Editing a nanobody against an actinomycete DUF4913 protein

The starting design is a 115-residue nanobody that sits against a loop and neighboring helices of its target, a DUF4913 domain-containing protein from Actinomycetes. Nothing here was measured: the structures and their effects on binding are all computed.

Target sequence: MSSCSPHVPAGPSASTQLSPRGDHPVNRPSPRDHDAVLADLDARLTRLTSDVEDLASLTRADAPAAADAASQPESPGFPVPPVYTSAEVWVREFVFEVFQRPFGGEVRWCASWQDHPEAVLRLEAMWRAWEVLHQDDGLGLSRWLLSHFDPSFTVLTGRTGPFARCTVERHVA

Starting nanobody: QVQLQESGGGLVQPGGSLRLSCAASGSISGILLVGWYRQPPGKQREWVATIFKSGRLTYADSVKGRFAISRDNAKNTVYLQMNDLKPEDTAVYYCNALQGLSTSWGQGTQVTVSS

Modelled complex:
Amino acid sequence: MSSCSPHVPAGPSASTQLSPRGDHPVNRPSPRDHDAVLADLDARLTRLTSDVEDLASLTRADAPAAADAASQPESPGFPVPPVYTSAEVWVREFVFEVFQRPFGGEVRWCASWQDHPEAVLRLEAMWRAWEVLHQDDGLGLSRWLLSHFDPSFTVLTGRTGPFARCTVERHVA
Amino acid sequence: QVQLQESGGGLVQPGGSLRLSCAASGSISGILLVGWYRQPPGKQREWVATIFKSGRLTYADSVKGRFAISRDNAKNTVYLQMNDLKPEDTAVYYCNALQGLSTSWGQGTQVTVSS
Repeated sequence: MSSCSPHVPAGPSASTQLSPRGDHPVNRPSPRDHDAVLADLDARLTRLTSDVEDLASLTRADAPAAADAASQPESPGFPVPPVYTSAEVWVREFVFEVFQRPFGGEVRWCASWQDHPEAVLRLEAMWRAWEVLHQDDGLGLSRWLLSHFDPSFTVLTGRTGPFARCTVERHVA
Repeated sequence: QVQLQESGGGLVQPGGSLRLSCAASGSISGILLVGWYRQPPGKQREWVATIFKSGRLTYADSVKGRFAISRDNAKNTVYLQMNDLKPEDTAVYYCNALQGLSTSWGQGTQVTVSS
């Protein structure tokens, strides 16, 4: 009988009761529960790997028309034109009106953000995603915040981001 | 959620004018913009003009110089003044509002430009 349970590596102690491993542990694993958890995780990884491979096959199969890349802003029924006509308008009239954050210190911004190619890329992507996702009454806005806005806006406004050397009024490339 | 009601539509001859109203009622706090859209017969809805909370105005190219959007905050009403009307302006006109992160639409008002 082969034991497939690798012994715990010499890394951090696995016995800590307050390990960061689980904000939501359902139960404490025992050695036999350990094996069941590992089997479940392996099955889930196998499924995810298969799903990723399937998605990769679809994108590689020269189906750019099936690429729902922002080239498909239409929804079933009456398509609604974009609420904002450009990323620039969206940044000024939505982002600054809703996310009224003080700039300076740790939160960097540049009034000439359009002179920063990374900012242009990220803000355009955030805006296009918003135009689609805000129409979903369920989880669209939550998904937009977590997956599109928070990660990119944090990078943009961070001390190591593209605006690191700028102030709100002074662009420094 | 805001409730919107359009009014002011009707039949007008080419070159004439109409003023549309978009009256907001109910929960009106947090409105970021009000937009006017139109749906010509047999065609898809298209954007016409927007007034933002900031007061900035934007217009579709097809109506620039002929249409003017304005707002009366005391009456919670947004207006679309339409001048030099043409047969191609014939449509059902809708207003919408983005309130917080939600969009609300009015029921529409018919505008017909016919000689």

Numbering is sequential along each chain and follows no antibody scheme. In the nanobody's CDR1, Leu32 rests on target Phe94, and Leu33 on target Val83 and Tyr84. In CDR2, Phe52 lies against target Tyr84, Val89 and Glu93, Lys53 forms a salt bridge with target Glu97, Ser54 hydrogen-bonds to target Glu93, and Arg56 presses against target Arg92. In CDR3, Leu98 meets target Tyr84 and Trp130, and Leu101 meets target Phe94 and Leu141. Framework residues Tyr37 and Trp47 touch target Pro81 and Thr85, respectively.

Each candidate edits the nanobody and is compared with the template, the best design so far, which at first is the starting design.

The first candidate changes Phe52 to Tyr and Lys53 to Ser, and comes out behind in the prediction. It has no reliable pose, so its new contacts are unknown. Tyrosine keeps the ring that lies on target Tyr84, but serine cannot form the salt bridge with target Glu97, a plausible cost.

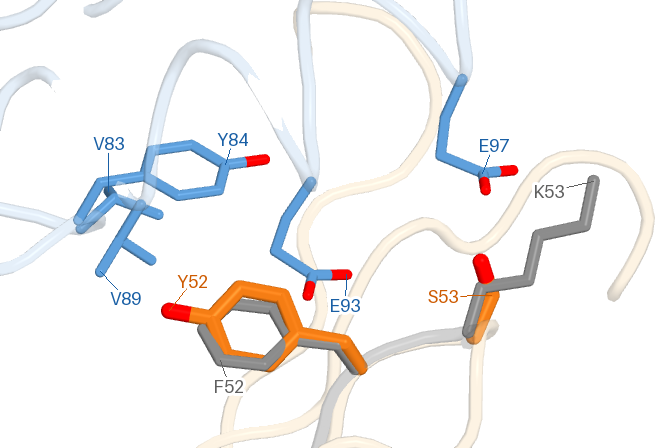
Phe52 to Tyr and Lys53 to Ser overlaid on the template's pose near target Tyr84, Glu93 and Glu97, with old side chains gray, new ones orange and target residues blue. Dashes in these pictures mark polar contacts in a single prediction; only those that persist from model to model count as bonds in the text.

With Phe52 to Met and Arg56 to Lys, computed binding goes down. The model cannot place this candidate with confidence. Methionine trades a flat ring for a flexible chain, while lysine keeps a positive charge beside target Arg92, so the pair may weaken packing without relieving repulsion.

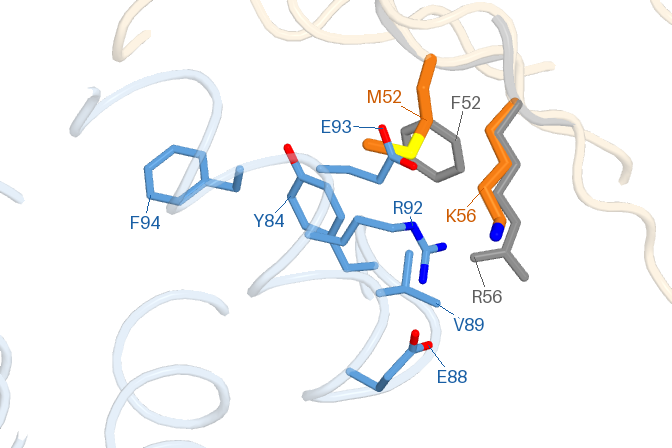
Phe52 to Met and Arg56 to Lys overlaid on the template's pose near target Tyr84, Val89, Arg92 and Glu93.

Next come Arg56 to Ile and Leu101 to Phe, and computed binding goes up sharply. Isoleucine removes the positive charge beside target Arg92, only brushing that residue and Glu93. Where Leu101 touched target Phe94 and Leu141, Phe101 nestles among Trp130, Leu133, His134, Gly140, Leu141 and Trp144, a largely nonpolar pocket well suited to a ring. The pose shifts, and nanobody Gln44 gains contact with target Phe78. Less repulsion and fuller packing could both contribute. Both edits enter the template.

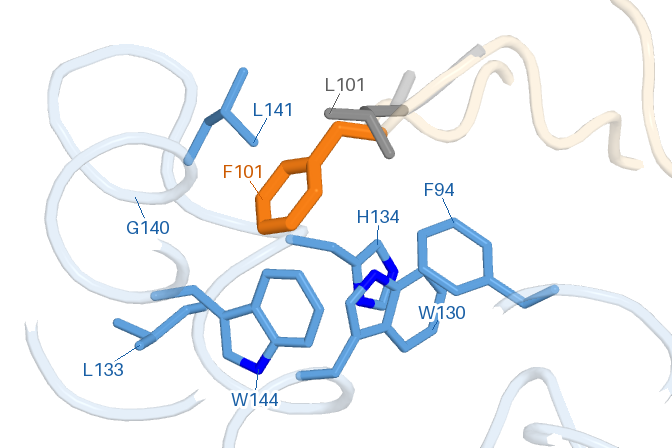
Leu101 to Phe among target Phe94, Trp130, Leu133, His134, Leu141 and Trp144.

Changing Phe52 to Arg and Ser54 to Arg is predicted to be very damaging. No dependable pose emerges. The acidic target residues Glu93 and Glu97 might seem to welcome arginine, but the edits replace a well-packed ring and a compact hydrogen bond partner with long, charged chains, not far from target Arg92.

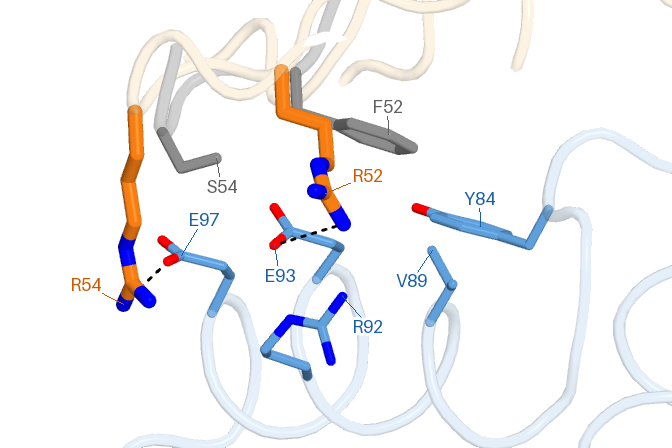
Phe52 to Arg and Ser54 to Arg near target Tyr84, Arg92, Glu93 and Glu97.

The pairing of Leu32 to Gly with Leu33 to Phe falls far behind in the prediction. Its placement is uncertain. In the template, Leu32 covers target Phe94 and Val98, which glycine has no side chain to do. Phenylalanine may also be too bulky for the space Leu33 fills against target Val83 and Tyr84.

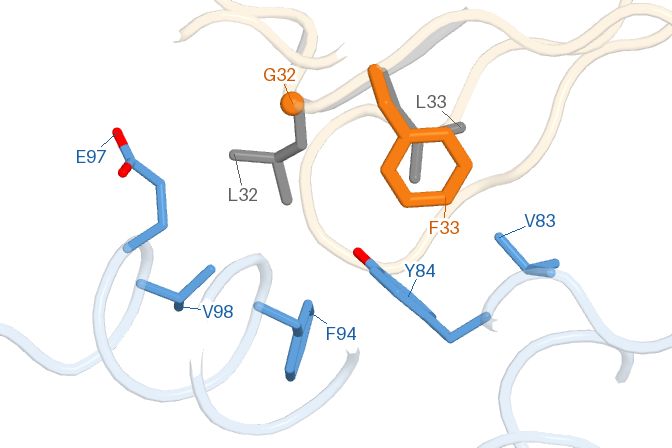
Leu32 to Gly and Leu33 to Phe overlaid on the template's pose near target Val83, Tyr84, Phe94 and Val98.

Leu33 to Arg together with Lys53 to Pro is strongly disfavored by the calculation. With no trustworthy pose, the explanation rests on the old contacts. Arginine brings charge to a nonpolar contact with target Val83 and Tyr84, while proline gives up the salt bridge to target Glu97 and constrains the CDR2 backbone.

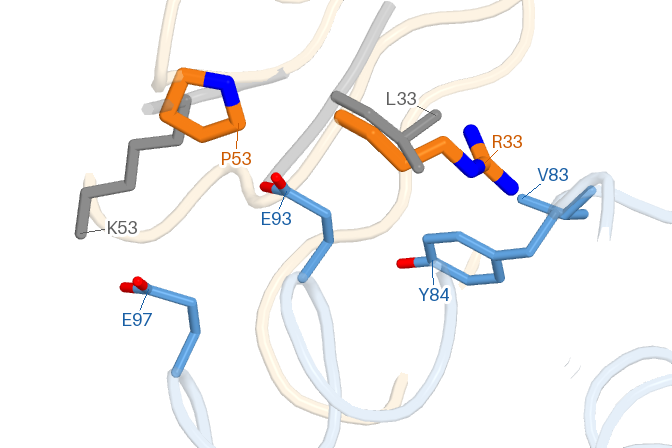
Leu33 to Arg and Lys53 to Pro near target Val83, Tyr84, Glu93 and Glu97.

When the edits are Leu32 to Gly and Ser54 to Glu, computed binding goes down steeply. The model finds no convincing arrangement. Glycine again removes the side chain covering target Phe94 and Val98. Glutamate would put a negative charge where serine hydrogen-bonded to target Glu93, probably turning attraction into repulsion.

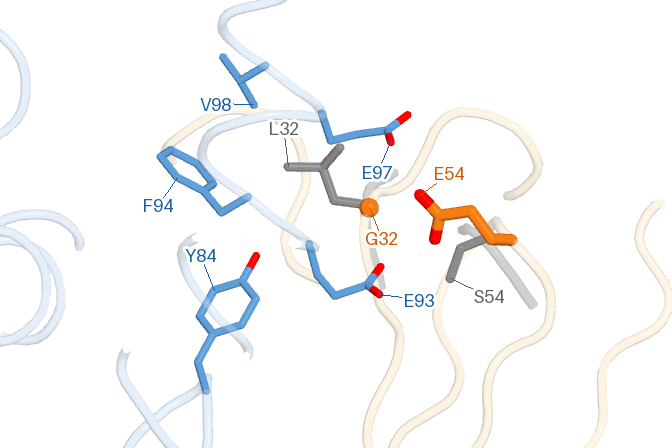
Leu32 to Gly and Ser54 to Glu overlaid on the template's pose near target Glu93, Phe94, Glu97 and Val98.

Another candidate combines Leu33 to Phe with Gly100 to Phe and comes out far behind in the prediction. Its binding mode is unresolved. Gly100 only grazes target Phe94, but that need not mean there is room for a ring, and glycine's flexibility may help shape CDR3. Crowding at position 33 is equally possible.

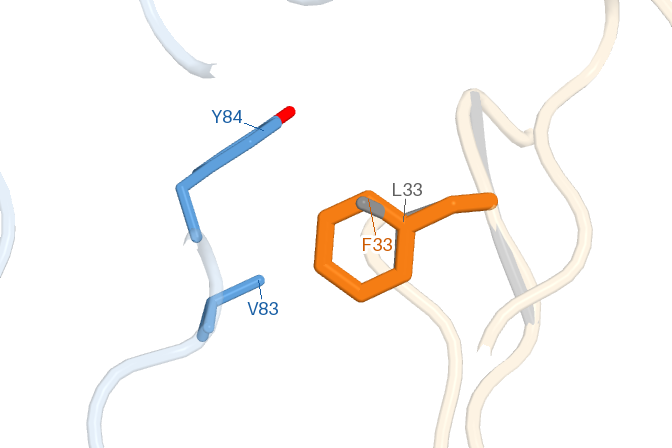
Leu33 to Phe overlaid on the template's pose beside target Val83 and Tyr84.

The calculation heavily disfavors Phe52 to His combined with Gly100 to Asn. No firm pose is available to inspect. Histidine retains a ring, but a smaller, more polar one that may suit target Tyr84 and Val89 less well. Asparagine adds a polar side chain near target Phe94.

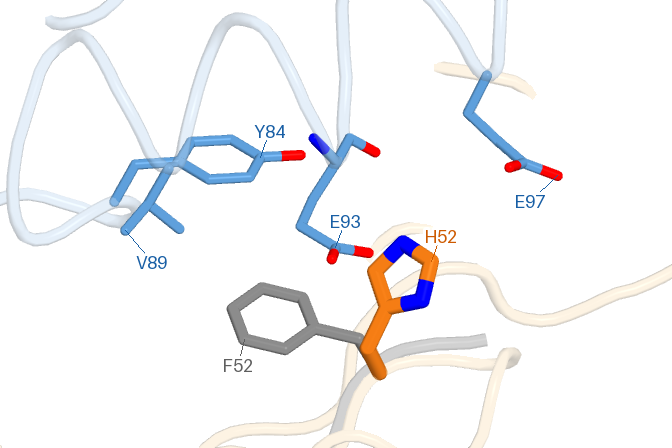
Phe52 to His overlaid on the template's pose near target Tyr84, Val89 and Glu93.

For Leu33 to Phe with Ser102 to Phe, the predicted effect is severely damaging. The complex cannot be modelled with confidence. Ser102 has no steady target contact to lose, which casts suspicion on the ring introduced beside target Val83 and Tyr84. Phe33 has now appeared in three losing pairs, although never alone.

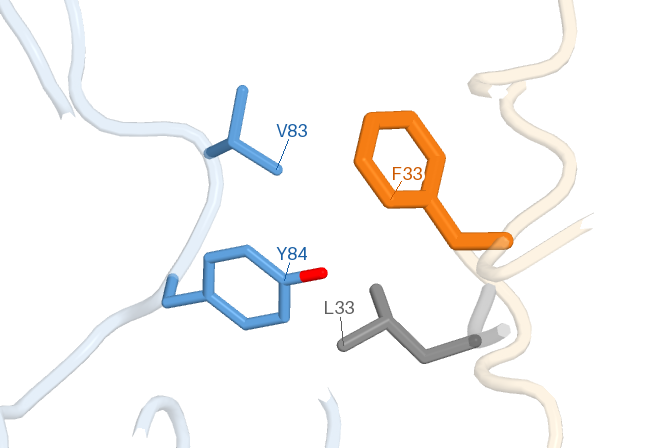
Leu33 to Phe beside target Val83 and Tyr84.

Editing Leu33 to Pro and Phe101 to Leu sends computed binding far down. The resulting pose is unreliable. Proline could distort the backbone and loosen the contact with target Val83 and Tyr84. Leucine at 101 was compatible with the starting pose, but probably fills less of the pocket around target Trp130 and Trp144.

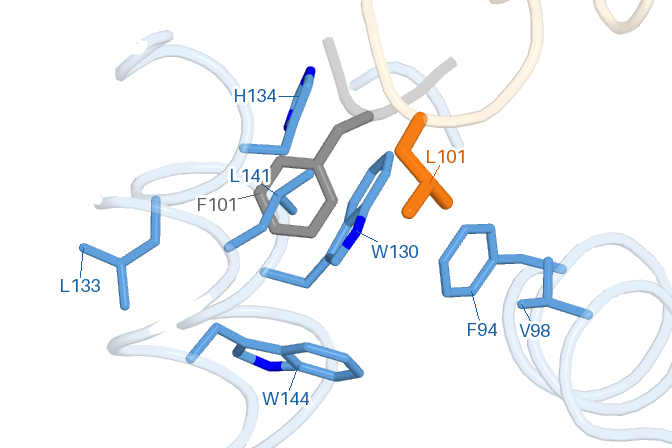
Phe101 to Leu among target Trp130, Leu133, His134, Leu141 and Trp144.

The combination of Phe52 to Tyr and Thr103 to Leu is predicted to be advantageous. Tyr52 keeps the same target partners as phenylalanine: Tyr84, Val89 and Glu93. Thr103 hydrogen-bonded to target His134, whereas Leu103 lies against both His134 and Val83. Nanobody Gln44 loses its contact with target Phe78. The added nonpolar packing at 103 is a plausible source of the gain, though neither edit is isolated. Both are carried into the template.

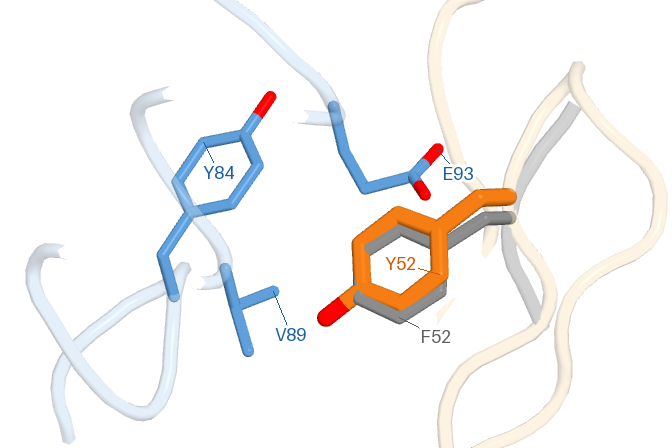
Phe52 to Tyr against target Tyr84, Val89 and Glu93.

A candidate carrying Leu33 to Val and Tyr52 to Arg lands far behind in the prediction. It yields no credible pose. Valine is nonpolar but shorter than leucine, and may not reach target Val83 and Tyr84 as well. Arginine removes the ring at 52, so both edits could loosen the hold on target Tyr84.

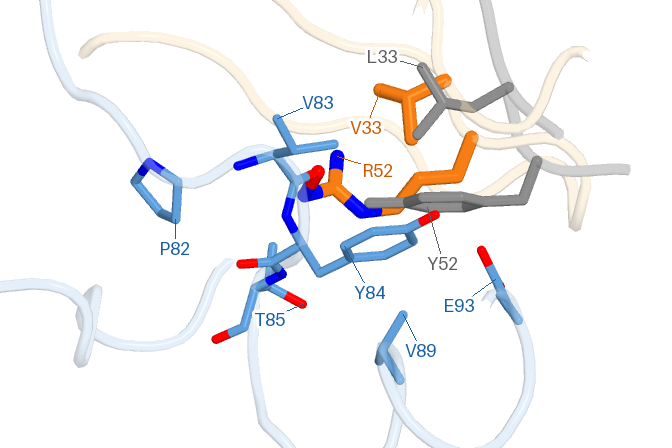
Leu33 to Val and Tyr52 to Arg near target Val83, Tyr84, Val89 and Glu93.

With Tyr52 to Arg and Phe101 to Val, computed binding drops by a wide margin. The nanobody's position is left in doubt. Two aromatic contacts go at once, one against target Tyr84 and Val89 and the other in the pocket by target Trp130, which the small valine would probably leave partly empty.

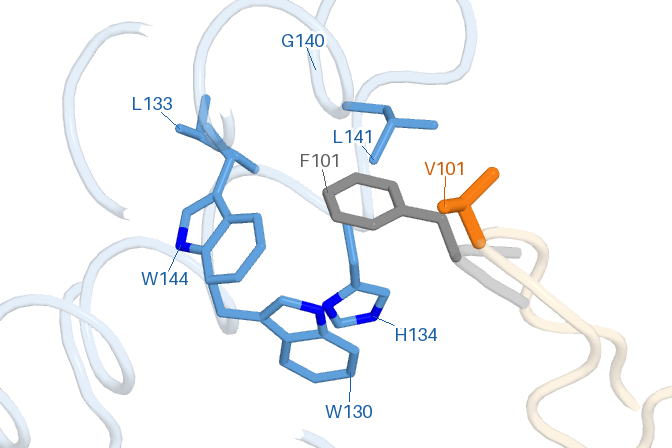
Phe101 to Val overlaid on the template's pose among target Trp130, Leu133, His134, Leu141 and Trp144.

Phe101 to Ile alongside Leu103 to Tyr is predicted to be tolerated, with about the same computed binding. Of the pocket residues, Ile101 touches only target Leu141. Tyr103 gives up target Val83 but rests on His134 and hydrogen-bonds to it. Elsewhere, Tyr52 gains a hydrogen bond to the backbone of target Val83, and Lys53 and Ser54 gain backbone hydrogen bonds with target Glu93. Nanobody Leu33, Tyr37 and Trp47 lose their respective contacts with target Val83, Pro81 and Thr85. New polar bonds may offset the lost packing, so a ring at 101 is not indispensable. The template stays unchanged.

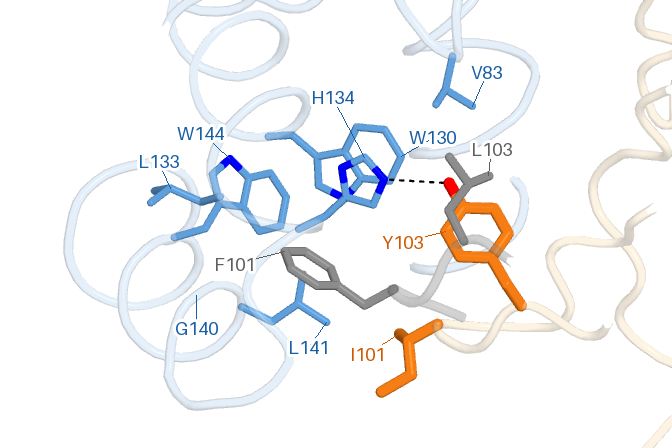
Phe101 to Ile and Leu103 to Tyr near target Val83, Trp130, His134 and Leu141.

Changing Tyr52 to Phe and Ile56 to Val comes out ahead in the prediction. Phe52 meets target Tyr84, Val89 and Glu93 just as tyrosine did, and Val56, like isoleucine, only skims target Arg92 and Glu93. The pose shifts, but these contacts do not explain the gain. Both edits are kept.

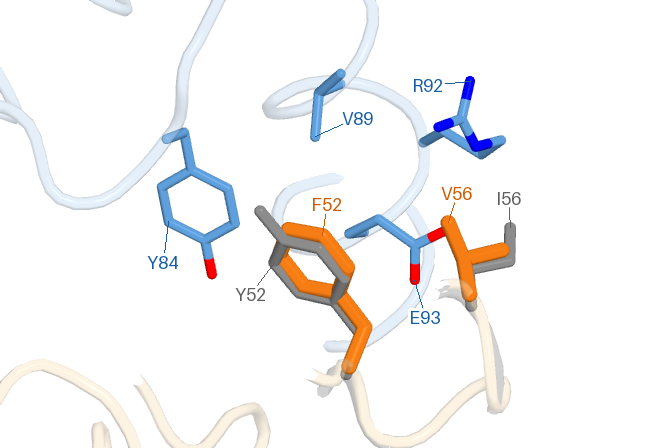
Tyr52 to Phe and Ile56 to Val near target Tyr84, Val89, Arg92 and Glu93.

This candidate is the best overall and comes out far ahead of the starting design in the prediction, with moderate confidence in its modelled interface. Its net edits are Arg56 to Val, Leu101 to Phe and Thr103 to Leu.

Final nanobody: QVQLQESGGGLVQPGGSLRLSCAASGSISGILLVGWYRQPPGKQREWVATIFKSGVLTYADSVKGRFAISRDNAKNTVYLQMNDLKPEDTAVYYCNALQGFSLSWGQGTQVTVSS

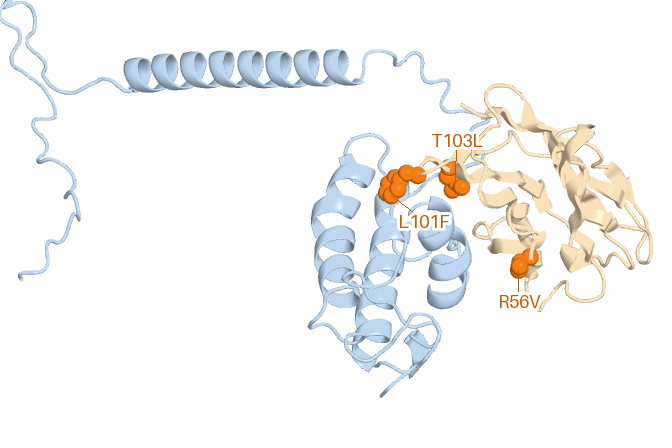
The whole final complex, with the target pale blue, the nanobody pale orange and side chains that differ from the start as orange spheres.

Against this target, the predictions favor broad nonpolar packing with a few well-matched polar contacts. Because edits came in pairs, the preferences at single positions are inferences. They point to leucines at nanobody positions 32 and 33 to cover target Phe94, Val98, Val83 and Tyr84, and Phe or Tyr at 52 against target Tyr84 and Val89. Lys53 and Ser54 complement target Glu97 and Glu93, while a modest, uncharged side chain at 56 suits the neighborhood of target Arg92. In CDR3, the favored design keeps Leu98 on target Tyr84, Phe94 and Trp130, puts Phe101 in the pocket lined by target Trp130, Leu141 and Trp144, and spans target Val83 and His134 with Leu103. Framework Tyr37, Gln44, Trp47 and Trp105 add contacts along the target loop from Glu74 to Thr85.

The predictions argue against stripping the side chain from position 32, replacing Leu33, Lys53 or Gly100, putting Arg, His or Met at 52, placing a charged residue at 54, and shrinking Phe101 without compensating contacts.